Side-chain swaps in an antibody against an Smr domain-containing protein

The target was an Smr domain-containing protein from Candidatus Terrybacteria, or possibly one domain of it: MAITKAEILGRLTQDQEAAASALEATIDAEIRRNYVGRELVVTISHWPHERIRQELERRYREAGWILSFHSDQRDGSWITVS

The starting binder was an antibody Fv: VH: QVQLQESGPGLVKPSETLSLTCTVSGGSISSKRYYWGWIRQPPGKGLEWIGSIHVSGNTYYNPSLKSRVTISVDTSKNQFSLKMNSMTAADTAVYYCARVLRIIDFDSSGETLSYIPYWGQGTLVTVSS VL: QSALTQPPSVSGAPGQRVAISCTGSSANIGAGYAVHWYQQLPRTAPKLLIYGNSRRPSGVPDRFSGSQSGTSASLVITGLQPEDEADYFCQSYDDSLGSYVFGTGTKVTVL

A model of the two together, with the target as the first chain:
């Protein structure tokens, strides 16, 4: 099956894919350990590249979660998972 | 310059409930970045984590204490509190409130860090009849 | 029966090097949980000294360094000063206990 133009334009670089996979593993661990039916809130060290955020949001939506990235000047960056 | 100030009784009778309050100044309890926690230290002994709370209502308790501990936030007073039921002599300790940072570090392969950048001064609670 | 064990005491003369071990297990340090270190001066609250195994907060002198290997961690103080006399605690997370855990504590004495 031929690869579509949309698939190419949406692809992560090799480094971005490695970063997304590492973050996914960490977020999965947080969910397994700490989700008890309330929204999880976890601070993150910096704001990820847009493609990484979109890909993680897509992966978690497909798994039945709502993953959201948040930022403000006072509080820095964090994610919510519900 | 965040400051944390514990307040509450220094003496509690056995079987009664401990109630401590931590007043936060120089920062906001409504911050999305920090958890607000309690740690205790029996005299001459080590440190024991009690639990923490985020303004969202998300809580993390030490499972060995969970059945008798409640941590809550009062955003209108910029305070958080600890209630611990059924106190015994073994609960005599210095109680610290703390600002806790829980962070996924994207710079190190998504490693999660959970540590305590700032502690209150502590308050001694003695359980005695 | 602590999840993280430290020697009860270490000592050194001014200018010397001391090392404090923090011995854990596969349920904590060995599971990949980072180690943090706190300094507690007499009758005061603990103060963050090292976080993320080896990172120093602003204001902590570079003579304090941390490392982690396998199931253990180490805090090293070089150029020991009289003001370094304190209790030192490591901290991590333990999967078996489901809790943050602190080490047993080490008293550093400056001779």
């Amino acid at each position: 099956m031929a690869i579509t133009k949309a698939e190419i334009l949406g692809r992560l670089t090799q480094d971005q894919e490695a970063a997304a996979s590492a973050l996914e593993a960490t977020i999965d661990a947080e969910i397994r350990r700490n989700y008890v039916g309330r929204e999880l809130v976890v601070t993150i060290s910096h704001w990820p590249h847009e493609r990484i955020r979109q890909e993680l949001e897509r992966r978690y939506r497909e798994a039945g979660w709502i993953l959201s990235f948040h930022s403000d000047q006072r509080d820095g960056s964090w994610i919510t998972v519900s | 310059q965040v400051q944390l100030q514990e307040s509450g009784p220094g003496l509690v009778k056995p079987s009664e409930t401990l109630s401590l309050t931590c007043t936060v100044s120089g920062g906001s309890i409504s911050s999305k970045r920090y958890y607000w926690g309690w740690i205790r230290q029996p005299p001459g002994k080590g440190l024991e984590w009690i639990g923490s709370i985020h303004v969202s209502g998300n809580t993390y308790y030490n499972p060995s204490l969970k059945s008798r501990v409640t941590i809550s936030v009062d955003t209108s007073k910029n305070q958080f509190s600890l209630k611990m039921n059924s106190m015994t002599a073994a609960d005599t300790a210095v109680y610290y409130c703390a600002r806790v940072l829980r962070i996924i570090d994207f710079d190190s392969s998504g490693e999660t860090l959970s540590y305590i950048p700032y502690w209150g001064q502590g308050t001694l609670v003695t359980v005695s009849s | 029966q602590s999840a993280l064990t430290q020697p009860p005491s270490v000592s050194g003369a001014p200018g010397q090097r001391v090392a404090i071990s923090c011995t854990g297990s596969s349920a904590n340090i060995g599971a990949g949980y980072a180690v943090h270190w706190y300094q507690q001066l007499p009758r005061t609250a603990p103060k963050l000294l090292i976080y993320g195994n080896s990172r120093r907060p602003s204001g902590v002198p570079d003579r304090f360094s941390g490392s982690q290997s396998g199931t253990s961690a180490s805090l090293v103080i070089t150029g020991l000063q009289p003001e370094d006399e304190a209790d030192y605690f490591c901290q991590s997370y333990d999967d078996s206990l489901g809790s943050y855990v602190f080490g047993t504590g080490t008293k550093v004495t400056v001779l």

Binder residues are marked HC for the heavy chain and LC for the light chain, and unmarked residues belong to the target. Numbering runs sequentially along each chain. None of these antibodies was made or assayed, and all structures and outcomes are predictions.

The site combined a strand running through Val41 and Thr43, a helical face bearing Leu23, Thr26, Glu30 and Arg33, and a patch around Asp75 and Trp78. In the starting model, CDR-H3 paired its backbone with Thr43 and Ser45 and reached across to the helix. CDR-H1 met Asp75, CDR-H2 lay by Glu39 and Val41, and the light chain engaged Arg33. Each mutant was compared with its parent, the best design up to that point.

LC Asp95→Glu, in CDR-L3, was predicted to be tolerated. The aspartate had formed a salt bridge with the target's Arg33. Glutamate offered the same charge on a longer arm, but the mutant could not be placed reliably, so the fate of the bridge was unknown. The parent was kept.

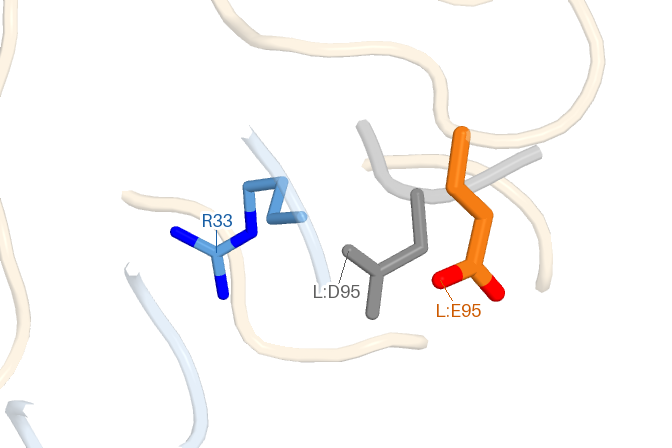
LC Asp95→Glu beside the target's Arg33, with the old side chain in gray, the new one in orange and the target residue in blue. Dashes in these pictures mark polar contacts in a single prediction; a bond that most other predictions lack is treated as absent in the text.

HC Ser31→Leu, in CDR-H1, ranked higher and became the parent. Serine's hydrogen bond to Asp75 gave way to leucine resting against Arg74, whose long aliphatic stem can accommodate a nonpolar neighbor. HC Tyr60 also gained a hydrogen bond to the backbone of Asn34, so the benefit may not have been wholly local.

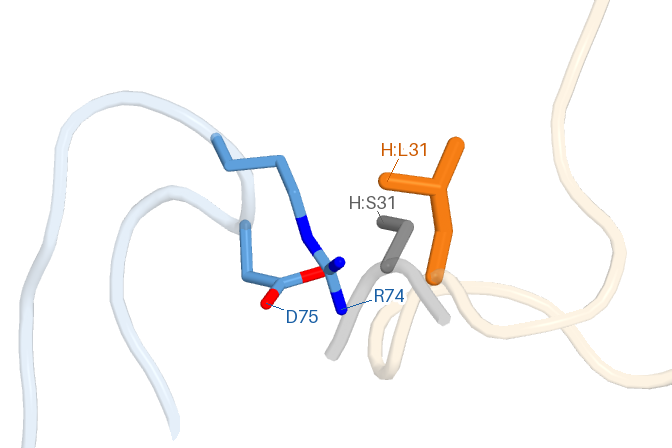
HC Ser31→Leu, shown with the target's Arg74 and Asp75.

HC Asp107→Glu, in CDR-H3, was computed to be neutral and was not adopted. In this parent the aspartate only grazed Ser45 and His46, whereas the longer glutamate lay against His46 and hydrogen-bonded to it. HC Phe106 lost its own contact with that histidine, suggesting that one interaction had been traded for another.

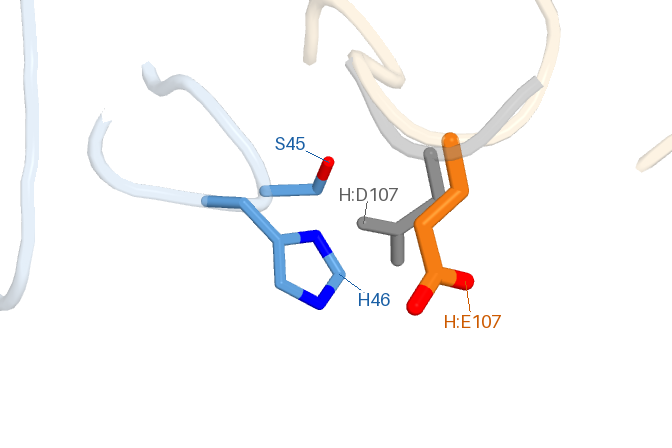
HC Asp107→Glu next to Ser45 and His46 of the target.

HC Arg33→Asn, in CDR-H1, was predicted to be damaging. The arginine had leaned on Thr43, bonded to it through its own main chain, and made a hydrogen bond to the backbone of Asp75. A short, neutral asparagine might not span these parts of the site, although the mutant's geometry was too uncertain to show this. Arginine stayed.

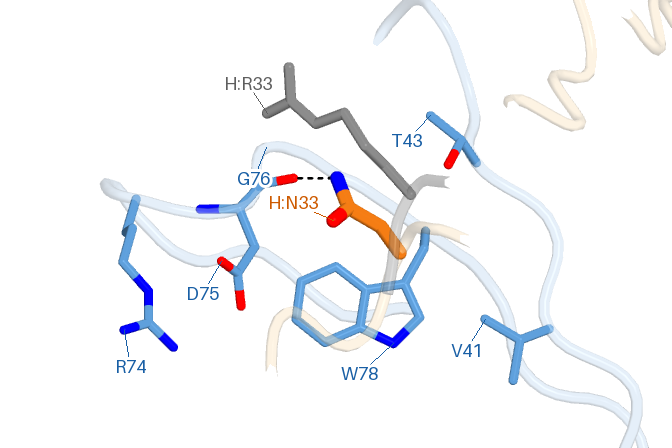
HC Arg33→Asn among target residues including Val41, Thr43, Asp75 and Trp78.

The paired swaps HC Arg33→Tyr and HC His54→Met ranked lower and were discarded. They replaced both the arginine linking Thr43 with Asp75 and the CDR-H2 ring that covered Val41. No dependable arrangement of the complex emerged, and the loss could not be assigned to either swap alone.

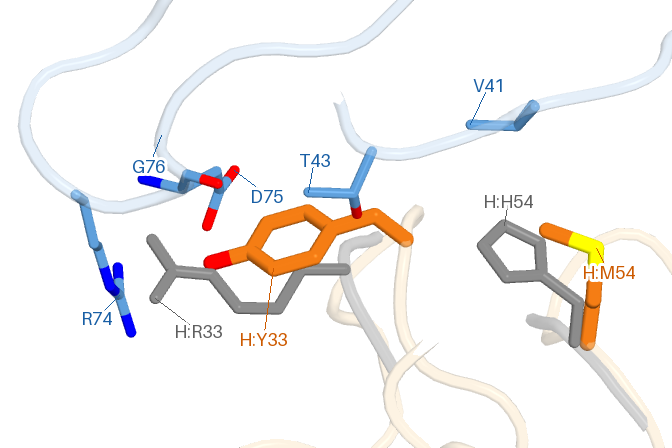
HC Arg33→Tyr and HC His54→Met, with the target's Val41, Thr43 and Asp75 in view.

HC Phe106→Leu, in CDR-H3, was predicted to be advantageous and was carried forward. Phenylalanine had sat among Leu23, Ile44, His46 and Pro48. Leucine retained Leu23, His46 and the main-chain hydrogen bond to Ser45, while nearby HC Ile104 left Glu30 and settled against Leu23 and Ile44. The smaller residue may have given its neighbor room to reach a better-matched, nonpolar surface.

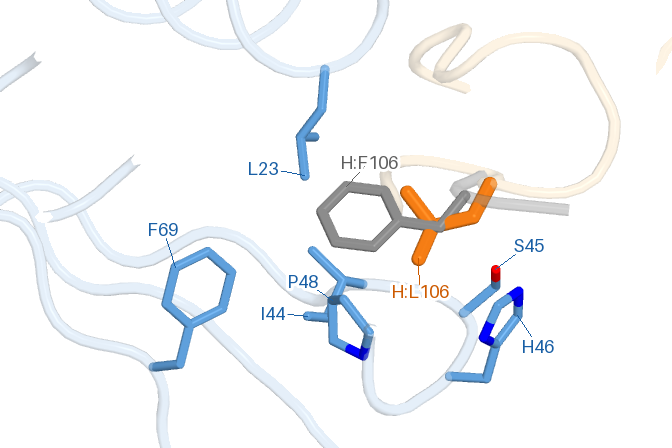
HC Phe106→Leu amid the target's Leu23, Ile44, Ser45, His46 and Pro48.

HC Leu106→Asn was predicted to be harmless. Asparagine gave up Leu23 but remained against His46, adding hydrogen bonds to the Ser45 side chain and the backbone of Ser45 and His46. HC Asp105 and HC Asp107 gained bonds to Ser45, the latter lost its bond to His46, and HC Ile104 touched Glu30 again. Polar contacts apparently compensated for lost hydrophobic contact in a side chain of similar size. The parent kept leucine.

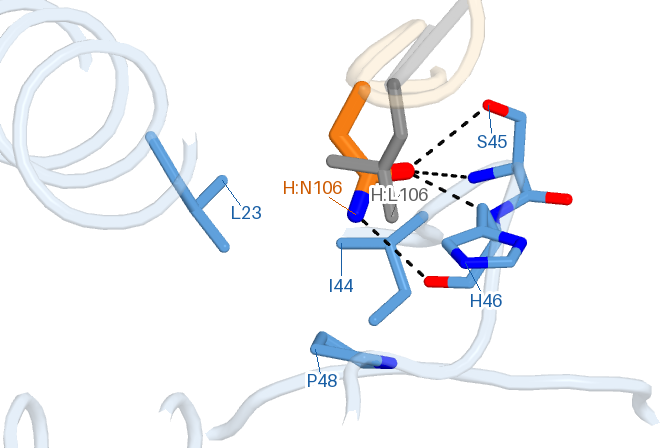
HC Leu106→Asn, drawn with target residues including Leu23, Ser45 and His46.

LC Tyr33→Arg, in CDR-L1, was computed to be favorable and entered the parent. The tyrosine by then made only glancing contact with the target's Arg33, and its replacement put a positive charge close to that same residue. Like charges would ordinarily repel, so the contacts did not explain the gain.

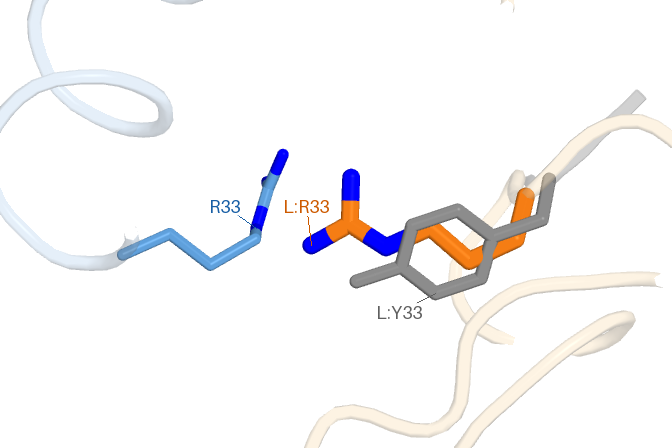
LC Tyr33→Arg alongside the target's own Arg33.

HC Asn58→Ser, in CDR-H2, was predicted to be harmful and was dropped. Serine preserved the hydrogen bond to the Glu39 backbone. Elsewhere, HC Arg102 gained a backbone pairing with Thr43, but HC Lys32 lost its salt bridge to Asp75. That loss may have contributed, though the local bond gave no reason for the preference.

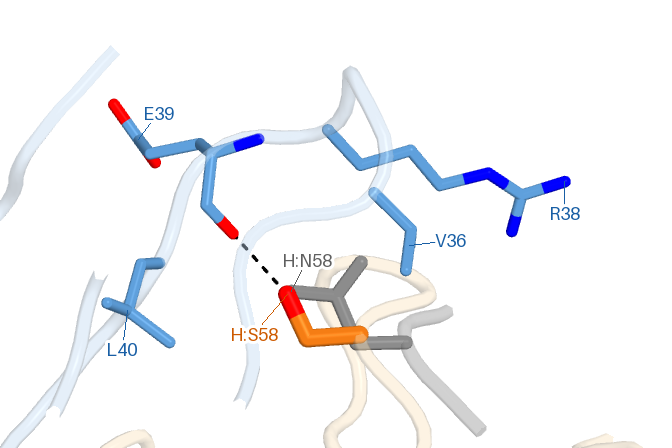
HC Asn58→Ser near Val36, Arg38, Glu39 and Leu40 of the target.

HC Glu111→Pro, in CDR-H3, ranked higher, and the mutant became the parent. Both residues merely brushed Thr26, but with proline present HC Leu106 gained contact with Ile44. Because proline restricts the backbone, it plausibly favored a loop shape that seated the leucine more fully.

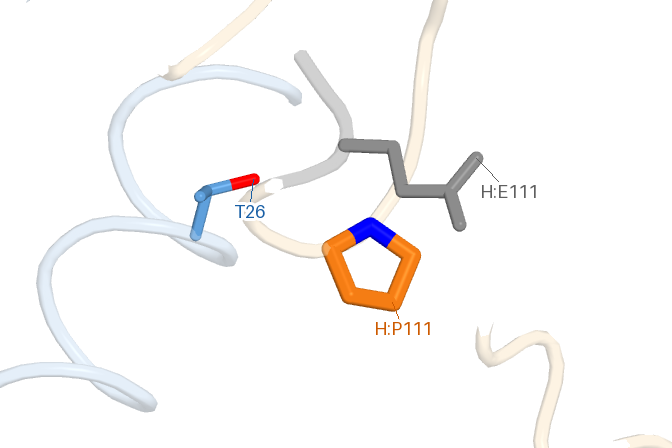
HC Glu111→Pro beside the target's Thr26.

HC Asn58→Ser, repeated in the proline-bearing parent, was computed to be unfavorable. Here asparagine lay against Arg38 as well as bonding to the Glu39 backbone. Serine kept only the bond, and HC Arg102 again gained its pairing with Thr43. Together, the two serine mutants suggested that the hydrogen bond alone was insufficient and that the larger amide fitted better. Asparagine was retained.

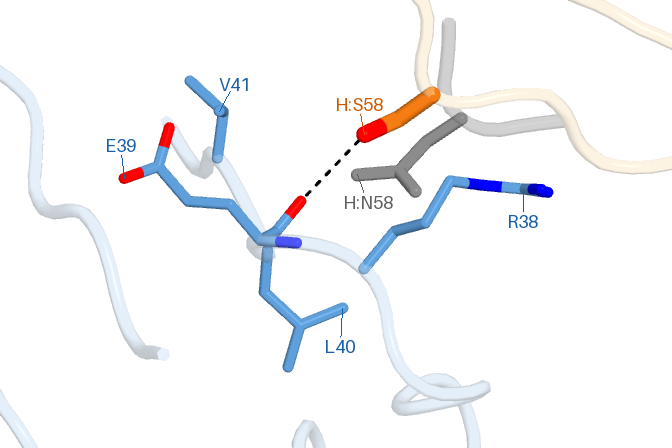
HC Asn58→Ser, shown with the target's Arg38, Glu39, Leu40 and Val41.

LC Tyr93→His, in CDR-L3, ranked level with the parent and was set aside. Tyrosine had rested against the target's Arg33, which the smaller histidine scarcely reached. This aromatic contact therefore seemed to contribute little.

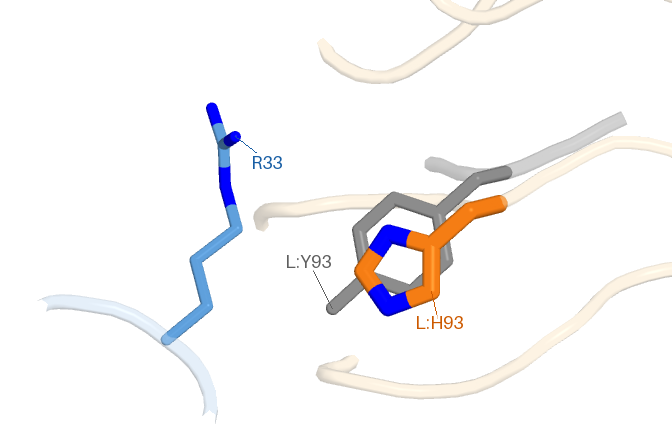
A close view of LC Tyr93→His and the target's Arg33.

HC Lys32→Arg, in CDR-H1, was predicted to be damaging, so lysine remained. Arginine preserved the salt bridge and main-chain hydrogen bond to Asp75, along with the contact with Trp78, and it avoided lysine's close approach to the like-charged Arg74. However, it no longer nestled against Asp75. Its broad guanidinium group may have fitted this patch less well than the slender lysine.

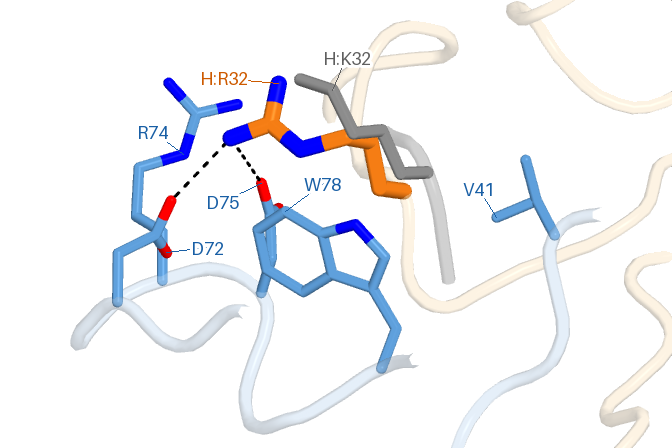
HC Lys32→Arg among target residues including Arg74, Asp75 and Trp78.

Together, HC Leu31→Ser and LC Arg33→Tyr were predicted to be helpful, and the new parent thus regained both starting residues. Serine exchanged the Arg74 contact for a hydrogen bond to Asp75, and HC Lys32 no longer sat near Arg74. Tyrosine hardly touched the target's Arg33 but removed the positive charge beside it. Relief of repulsion was a plausible cause, though neither swap was isolated. Since the opposite swaps had each ranked higher earlier, the preferences here appeared to depend on the rest of the binder.

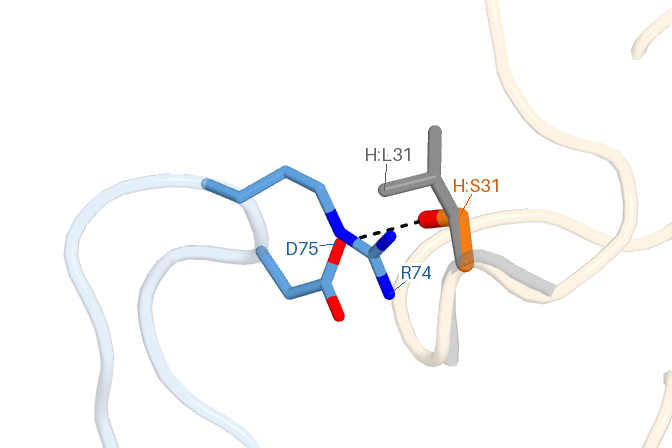
HC Leu31→Ser next to Arg74 and Asp75 of the target.

HC Leu106→Phe ranked lower, leaving leucine in place. Both side chains contacted Leu23, Ile44, His46 and Pro48, and the main-chain bond to Ser45 persisted. With the ring restored, however, HC Ile104 lost Leu23, supporting the inference that bulk at this position hindered the neighboring isoleucine.

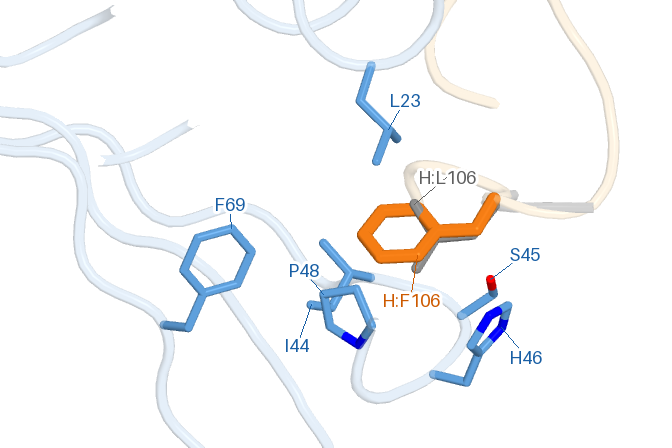
HC Leu106→Phe, drawn with the target's Leu23, Ile44, Ser45, His46 and Pro48.

HC Arg33→Lys was predicted to be tolerated, without displacing the parent. Lysine kept the main-chain hydrogen bond to Thr43 and the contact with Asp75, although it no longer leaned on Thr43. Set beside the asparagine mutant, this suggested that either long, positively charged side chain could serve near the acidic Asp75.

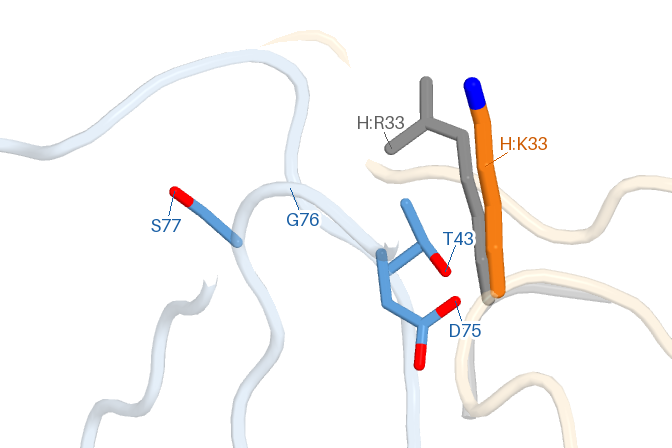
HC Arg33→Lys near the target's Thr43, Asp75, Gly76 and Ser77.

HC Asp105→Ile, in CDR-H3, left the ranking about the same and was not kept. Each residue only skimmed Ser45. HC Leu101 gained contact with Thr43 while HC Asp107 lost its hydrogen bond to His46. Indifference to so large a chemical change was consistent with a side chain at the margin of the interface.

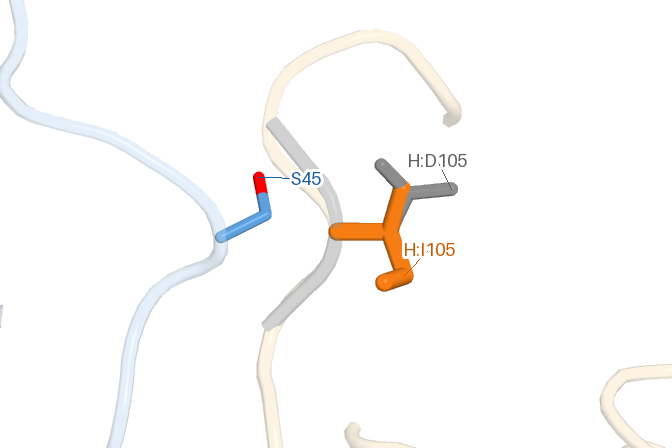
HC Asp105→Ile beside Ser45 of the target.

The best design carried HC Phe106→Leu and HC Glu111→Pro, ranked far higher than the start, and had a confidently modelled interface: VH: QVQLQESGPGLVKPSETLSLTCTVSGGSISSKRYYWGWIRQPPGKGLEWIGSIHVSGNTYYNPSLKSRVTISVDTSKNQFSLKMNSMTAADTAVYYCARVLRIIDLDSSGPTLSYIPYWGQGTLVTVSS VL: QSALTQPPSVSGAPGQRVAISCTGSSANIGAGYAVHWYQQLPRTAPKLLIYGNSRRPSGVPDRFSGSQSGTSASLVITGLQPEDEADYFCQSYDDSLGSYVFGTGTKVTVL

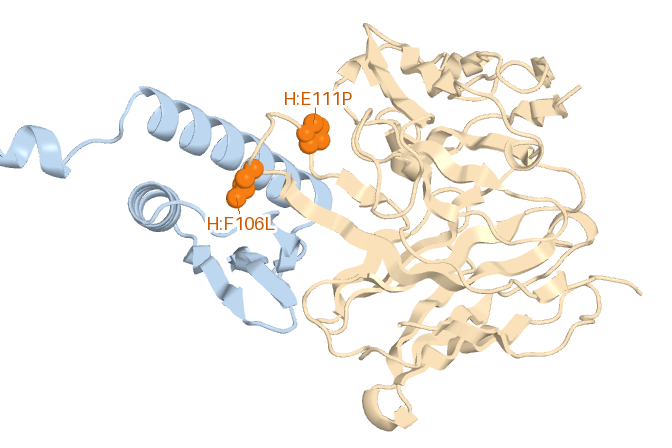
The whole final complex, with the target pale blue, the binder pale orange, and HC Leu106 and HC Pro111 as orange spheres.

The predictions favored a binder built around CDR-H3, with HC Ile104 pairing its backbone with Thr43 and Ser45, and HC Ile103, HC Ile104 and HC Leu106 covering the surface around Leu23 and Ile44. HC position 106 suited a medium-sized residue, leucine or asparagine, and HC position 111 suited proline. HC Arg102 and HC Thr112 supplied polar partners for Glu30, though neither was varied. Near Asp75, the models preferred lysine at HC position 32 and a long basic residue at HC position 33, while asparagine at HC position 58 suited Arg38 and Glu39.

The swaps to avoid, on these predictions, were phenylalanine at HC 106, arginine at HC 32, asparagine at HC 33, serine at HC 58, and tyrosine at HC 33 combined with methionine at HC 54. HC 105, HC 107, LC 93 and LC 95 accepted the alternatives tried, whereas HC 31 and LC 33 were worth reassessing once the rest of the binder had changed.